# Mutational analysis of a minibinder against an alphaproteobacterial ester cyclase

The surface covered by the binder, on an ester cyclase from Alphaproteobacteria, comprised an exposed strand, the loop leading into it, and a neighbouring helical patch of aromatic and charged side chains. The binder was a helical miniprotein of 77 residues. All structures and binding outcomes described here came from computation, not experiment.

Target sequence: MQFPLLTTVMMIACAAAPASASPRAQEVPKAVVQGFLDTVRTGRDPDAAARYFAPQVLAHQMTSEGQTTVVRTPQDYAAHIREFLATYGQFSLEVADVIADGDRVFVWWRQHGHHVGPVNGEHPTGAPLTSIAAAVYLVRSGRITEYWILEDRKGLDIQLQRLAEQSPIPTHP

Starting binder sequence: MTRAELEELLKYLIDNPSAFNKLVLPASDVKGLMDLAKEKMKAIEEASGGNMSDADRAEYDKTKDILNKASRAYMAH

Folding the sequences together gives this model.
Amino acid sequence: MQFPLLTTVMMIACAAAPASASPRAQEVPKAVVQGFLDTVRTGRDPDAAARYFAPQVLAHQMTSEGQTTVVRTPQDYAAHIREFLATYGQFSLEVADVIADGDRVFVWWRQHGHHVGPVNGEHPTGAPLTSIAAAVYLVRSGRITEYWILEDRKGLDIQLQRLAEQSPIPTHP
Amino acid sequence: MTRAELEELLKYLIDNPSAFNKLVLPASDVKGLMDLAKEKMKAIEEASGGNMSDADRAEYDKTKDILNKASRAYMAH
């Protein structure tokens, strides 16, 4: 058996044309992530995760000390968003930008909510909380399969610390 | 994972905390690990009667470190 030696360069007949590569290649992943943000990540319809997620999704948290990874199913993600609703109540998701390049979609947002549920077992304060995050979503076959998220955790920690310092420490029931 | 498997994992991670970043676990198992860490911290507090030995405090702090790592990973949303 012989594979031809790959020294033969095939002449490329259409060097220019598909540089107008289908807007569909960028629009499908972007539309998937926009739909996910609008319905699932906002908390409007957590069960819609089944439409936007693959059966298993790798969720990466990026930090300067390394990356951690959690596997989520659509059901696990829906439950996770319900936990957010319990923590923050109704919240708004201000999406600042959505940029697609092939199968990858970059997003960043501000989330505006309130401290209405326990966070790490701490007493809720009712005070406003804002978090900022950026993420890259990987879309395969019309579904999110993987994402990398970076959060301004220091900014959130500062807000929580200030709220704890402002709260009276119970000295008696 | 079963509760017994998660208990063994927690014990291992307490002694090997850098290993957490190498794990890829379902979200439900990460939450189970968080729950077990909280239970262990509470058990140490109750057993010590509010007066932790140096060993109990070290175990408590190591367990809390794993709880924080797991919580951070779980919050990747």

In the starting model, binder residues 20 to 27 followed the target's loop and strand, while binder residues 72 to 77 lay against target Q61, R153 and the patch around H80. Each mutant was compared with its parent, the best design at that point.

## 1. L23->N

Binder L23, in the loop after helix 2, only grazed target T69. The mutation L23->N was predicted to weaken binding and was dropped. The asparagine remained just as peripheral, although binder N21 gained a hydrogen bond to target T68, and binder L25 a backbone bond to target T69. These contacts did not explain the decline.

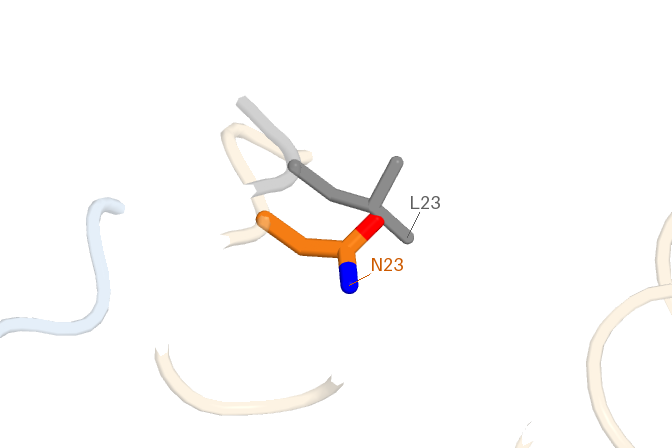
L23->N, with the old side chain in gray and the new in orange; target residues, otherwise blue, are too distant to appear. The close-ups each come from a single predicted structure, whose polar contacts are dashed; the description keeps to bonds found in a majority of the models.

## 2. L25->K/R72->K/Y74->F

Binder L25 paired its backbone with target V71. In helix 4, binder R72 contacted target Q61 and R153, and binder Y74 hydrogen-bonded to target R72, H80 and E83. Mutating them to lysine, lysine and phenylalanine gave a design that scored far below the parent, with no reliable bound arrangement. Loss of the tyrosine hydroxyl that could bond to target E83 may have contributed, but the mutations were not separated.

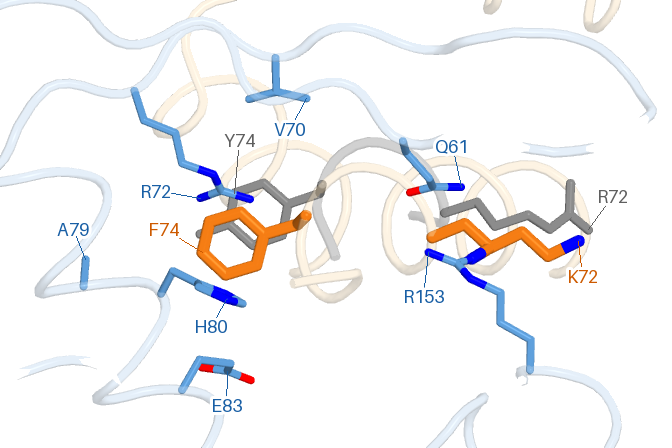
Y74->F and R72->K, with target Q61, R72, H80, E83 and R153.

## 3. S71->G

Binder S71, in helix 4, had no persistent contact with the target. With glycine there, predicted binding was essentially unchanged, and serine was retained. Glycine made no lasting contact either. Binder A27 and M75 lost their packing against target D76 and H80, respectively, apparently at little cost.

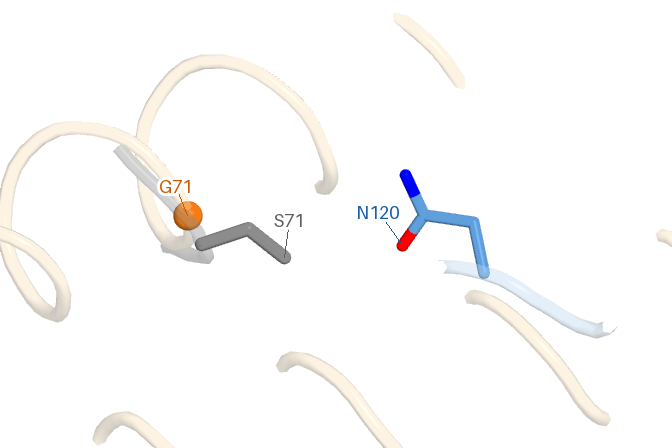
S71->G, with target N120.

## 4. F20->S/K31->R/Y74->S

This mutant put serine at binder F20, which rested on target T68, and at binder Y74, which engaged target H80 and E83. Arginine replaced binder K31, the helix 3 salt-bridge partner of target E83. The combination underperformed in silico and was set aside. Arginine preserved the bridge, but binder S20 made no stable contact and binder S74 only brushed the target. Losing the aromatic side chains may have outweighed new backbone bonds to target Q67 and T69.

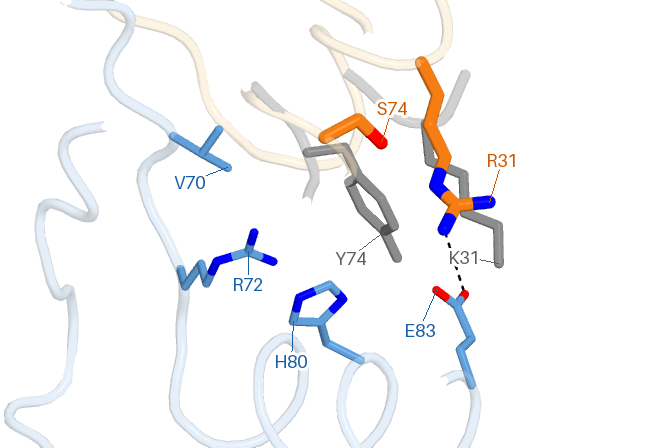
Y74->S and K31->R, with target V70, R72, H80 and E83.

## 5. L25->F

Phenylalanine was placed at binder L25, the loop residue whose backbone bonded to target V71. This mutant was expected to be a much weaker binder. The backbone pairing survived, while binder H77 lost its bond to target R41, which hardly accounted for so large a drop. Perhaps the bulky ring fitted poorly within the binder and disturbed how it met the target.

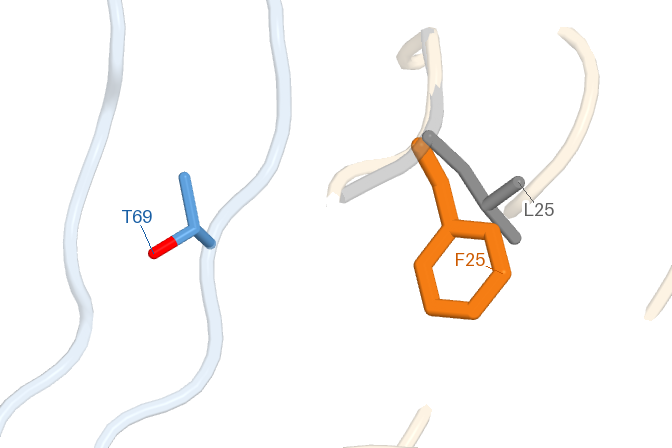
L25->F, with target T69.

## 6. P17->Y/R72->N/H77->G

Binder P17, in helix 2, lacked a regular target partner; binder R72 lay against the similarly charged target R153; and the binder's terminal H77 rested on target R41, H80 and F84. Changing them to tyrosine, asparagine and glycine was predicted to strengthen binding, and this mutant became the parent.

Binder Y17 now hydrogen-bonded to target E65, and binder N72 to target R153. Binder G77 gave up the histidine's packing but kept backbone bonds to target R41 and Y77 and also reached target E151. Relief of charge repulsion, a new polar contact and a more flexible terminus were all plausible causes, though none was isolated.

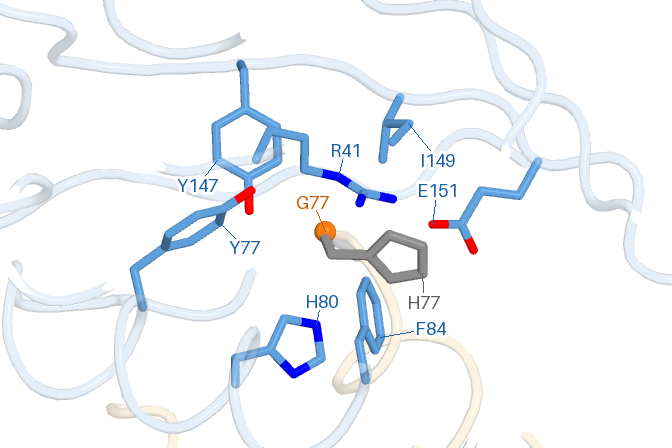
H77->G, with target R41, Y77, H80, F84 and E151.

## 7. E8->A

Binder E8, in helix 1, did not engage the target. Its alanine mutant scored level with the new parent and was not adopted. No contacts changed, as might be expected outside the interface.

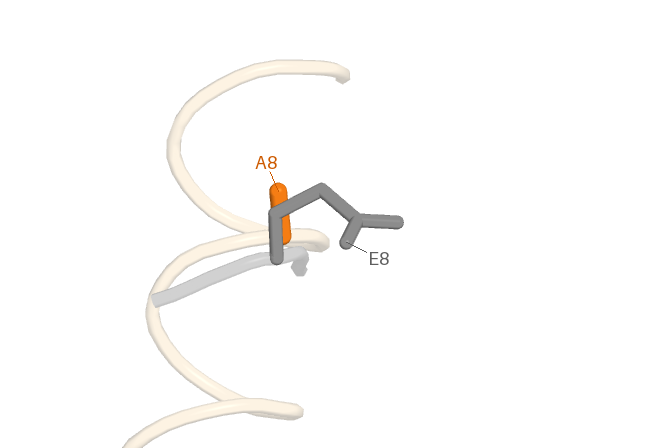
E8->A, with no target residue near enough to draw.

## 8. A27->I/M75->F/A76->R

Larger side chains replaced binder A27, which met target V71 and D76; binder M75, which lay on target F84; and binder A76, which contacted target Q61, R72 and Y147. Predicted binding stayed about the same, so the parent stood. Binder I27 added packing against target V70 and binder R76 against target E151, but binder F75 only skimmed the aromatic patch, and binder Y17 lost its bond to target E65. Gains and losses may have cancelled.

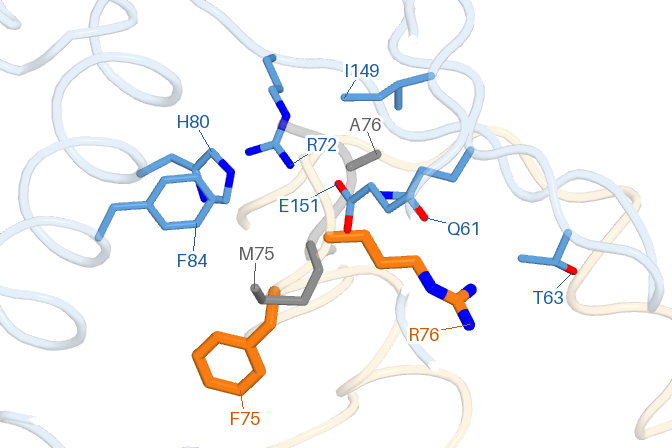
A76->R and M75->F, with target Q61, R72, H80, F84 and E151.

## 9. L23->D/P26->G/V30->A

Binder loop residues L23 and P26 lightly touched the target strand, and binder V30, in helix 3, sat against target V70. Their mutation to aspartate, glycine and alanine was predicted to diminish binding sharply. The binder could no longer be placed with confidence. A more flexible loop with less hydrophobic support might have failed to hold its backbone against the strand.

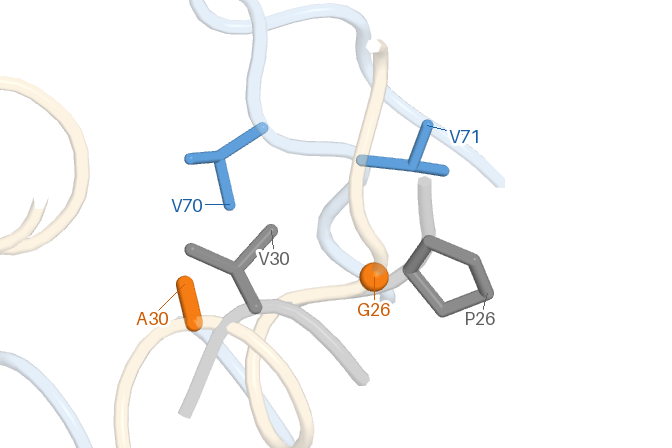
P26->G and V30->A, with target V70 and V71.

## 10. V24->E

Glutamate replaced binder V24, a loop residue lying against target T69. The mutant outperformed the parent in silico and was carried forward. Binder E24 kept that packing, while binder A76 lost a backbone bond to target Y147, so the contacts offered no clear explanation. Glutamate may suit a partly exposed site, where its methylene groups can cover the threonine and its charge can face water.

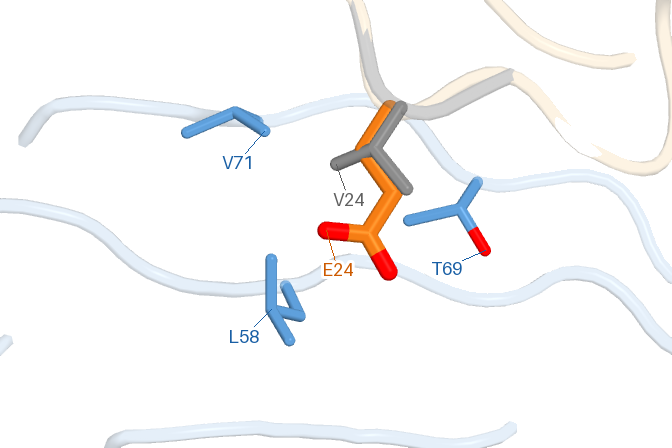
V24->E, with target L58, T69 and V71.

## 11. N68->D

Binder N68, a helix 4 residue without a consistent target contact, was changed to aspartate. The mutant performed comparably to the parent in silico and was not kept. The aspartate found no partner, and the salt bridge from binder K31 to target E83 disappeared, suggesting that it was dispensable here.

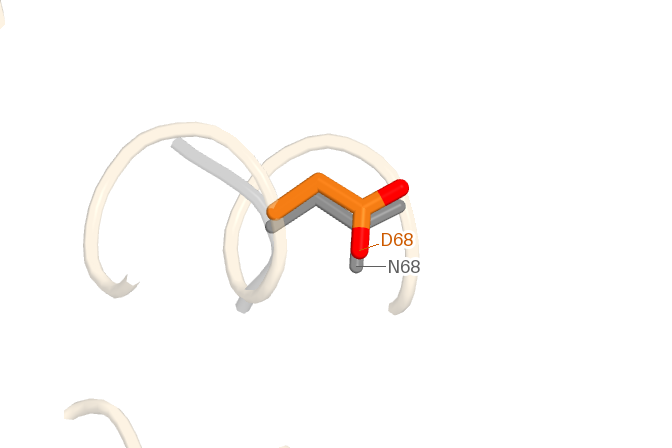
N68->D, with no target residue within drawing range.

## 12. S18->L

Binder S18, in helix 2, made no sustained contact with the target. Leucine at this position scored below the parent. It just reached target E65, while the hydrogen bonding of binder N21 shifted from the backbone of target G66 and Q67 to that of E65. Binder A73 also lost contact with target T68. The larger side chain may have displaced helix 2 along the target loop.

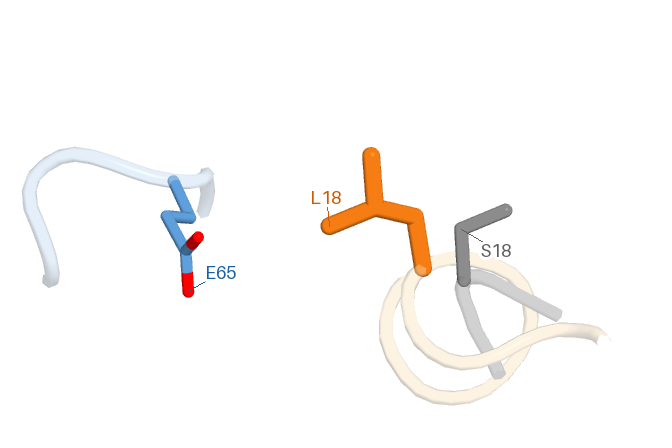
S18->L, with target E65.

## 13. K11->D/S18->L/A70->L

Here S18->L was combined with K11->D in binder helix 1 and A70->L in helix 4. None of the original residues touched the target consistently. The mutant was expected to be a weaker binder than the parent. The new side chains also stayed clear, but binder N21 again moved from target G66 and Q67 to E65. This recurrence pointed to S18->L, without excluding effects from the other mutations.

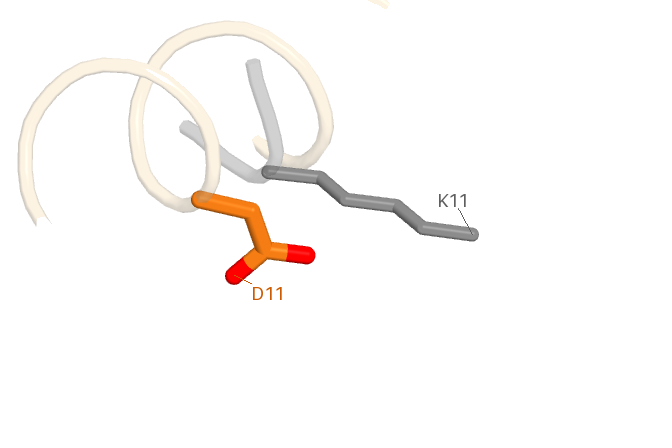
K11->D, with no target residue close enough to show.

## 14. L25->E/A73->V/M75->R

Glutamate, valine and arginine replaced binder L25, A73 and M75, which contacted target V71, T68 and F84, respectively. The mutant underperformed severely in silico and yielded no dependable model of the complex. Charges at formerly hydrophobic sites, or crowding near target T68, could have been responsible. Every mutant altering binder L25 had fallen steeply, although only L25->F tested that position alone.

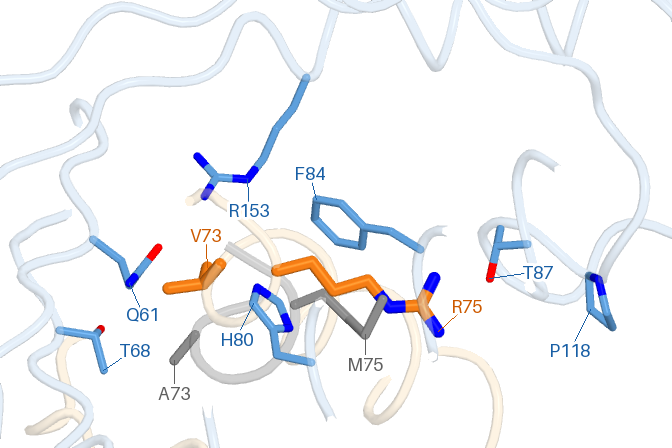
M75->R and A73->V, with target Q61, T68, H80 and F84.

## 15. N72->A

Binder N72 rested against target R153 and bonded through its backbone to target Q61. Shortening it to alanine was predicted to weaken binding. Alanine still touched target R153, but the bond to target Q61 was lost, as were those from binder Y17 to target E65 and from binder N21 to target G66 and Q67. Since alanine is also neutral, asparagine probably offered more than the absence of a repelling charge.

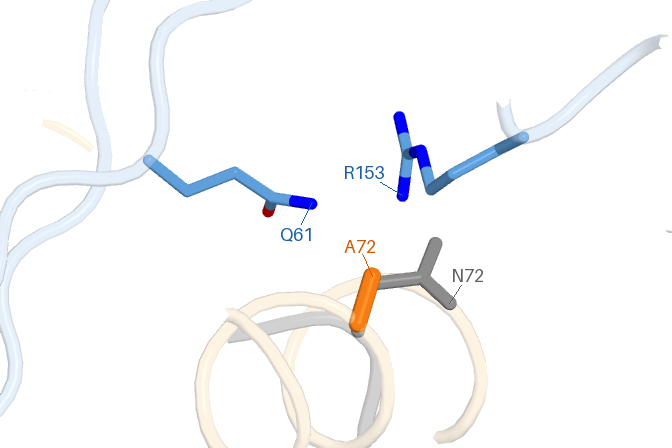
N72->A, with target Q61 and R153.

## The best design and the target's preferences

The best design was mutant 10, which carried P17->Y/V24->E/R72->N/H77->G. It scored far above the starting binder, and its interface was predicted with confidence.

Final binder sequence: MTRAELEELLKYLIDNYSAFNKLELPASDVKGLMDLAKEKMKAIEEASGGNMSDADRAEYDKTKDILNKASNAYMAG

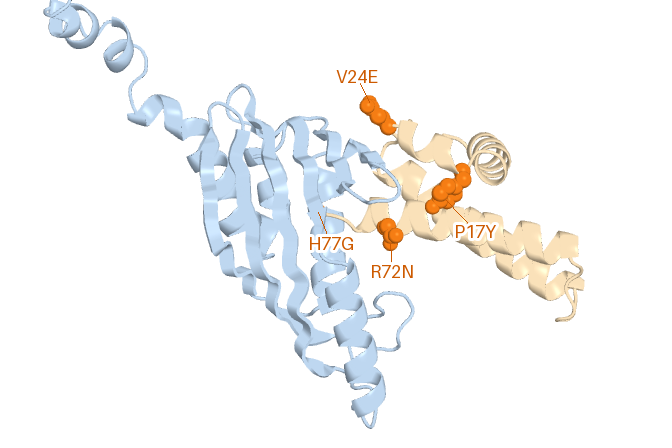
The final complex, with the target in pale blue, the binder in pale orange and the mutated side chains as orange spheres.

Along the target strand, the predictions favored backbone pairing of binder L25 and A27 with target V71, flanked by binder F20 on target T68 and binder V30 on target V70. Glutamate was preferred to valine at binder position 24, and leucine fared best at 23 and 25. At the target loop, the favored arrangement had binder Y17 bonding to target E65, binder N21 bonding to target G66 and Q67, and serine rather than leucine at binder position 18.

Near the binder's C-terminus, the predictions favored a neutral, polar asparagine at position 72, facing target R153. The best design also kept the aromatic binder Y74 at target E83 and the hydrophobic binder M75 on target F84, and ended in a glycine that bonded through its backbone, although these positions were varied only in combination. The changes to avoid, according to the predictions, were replacing binder L25 and, less certainly, loosening its loop, removing the binder's interface aromatics at 20 and 74, or placing a positive charge beside target R153.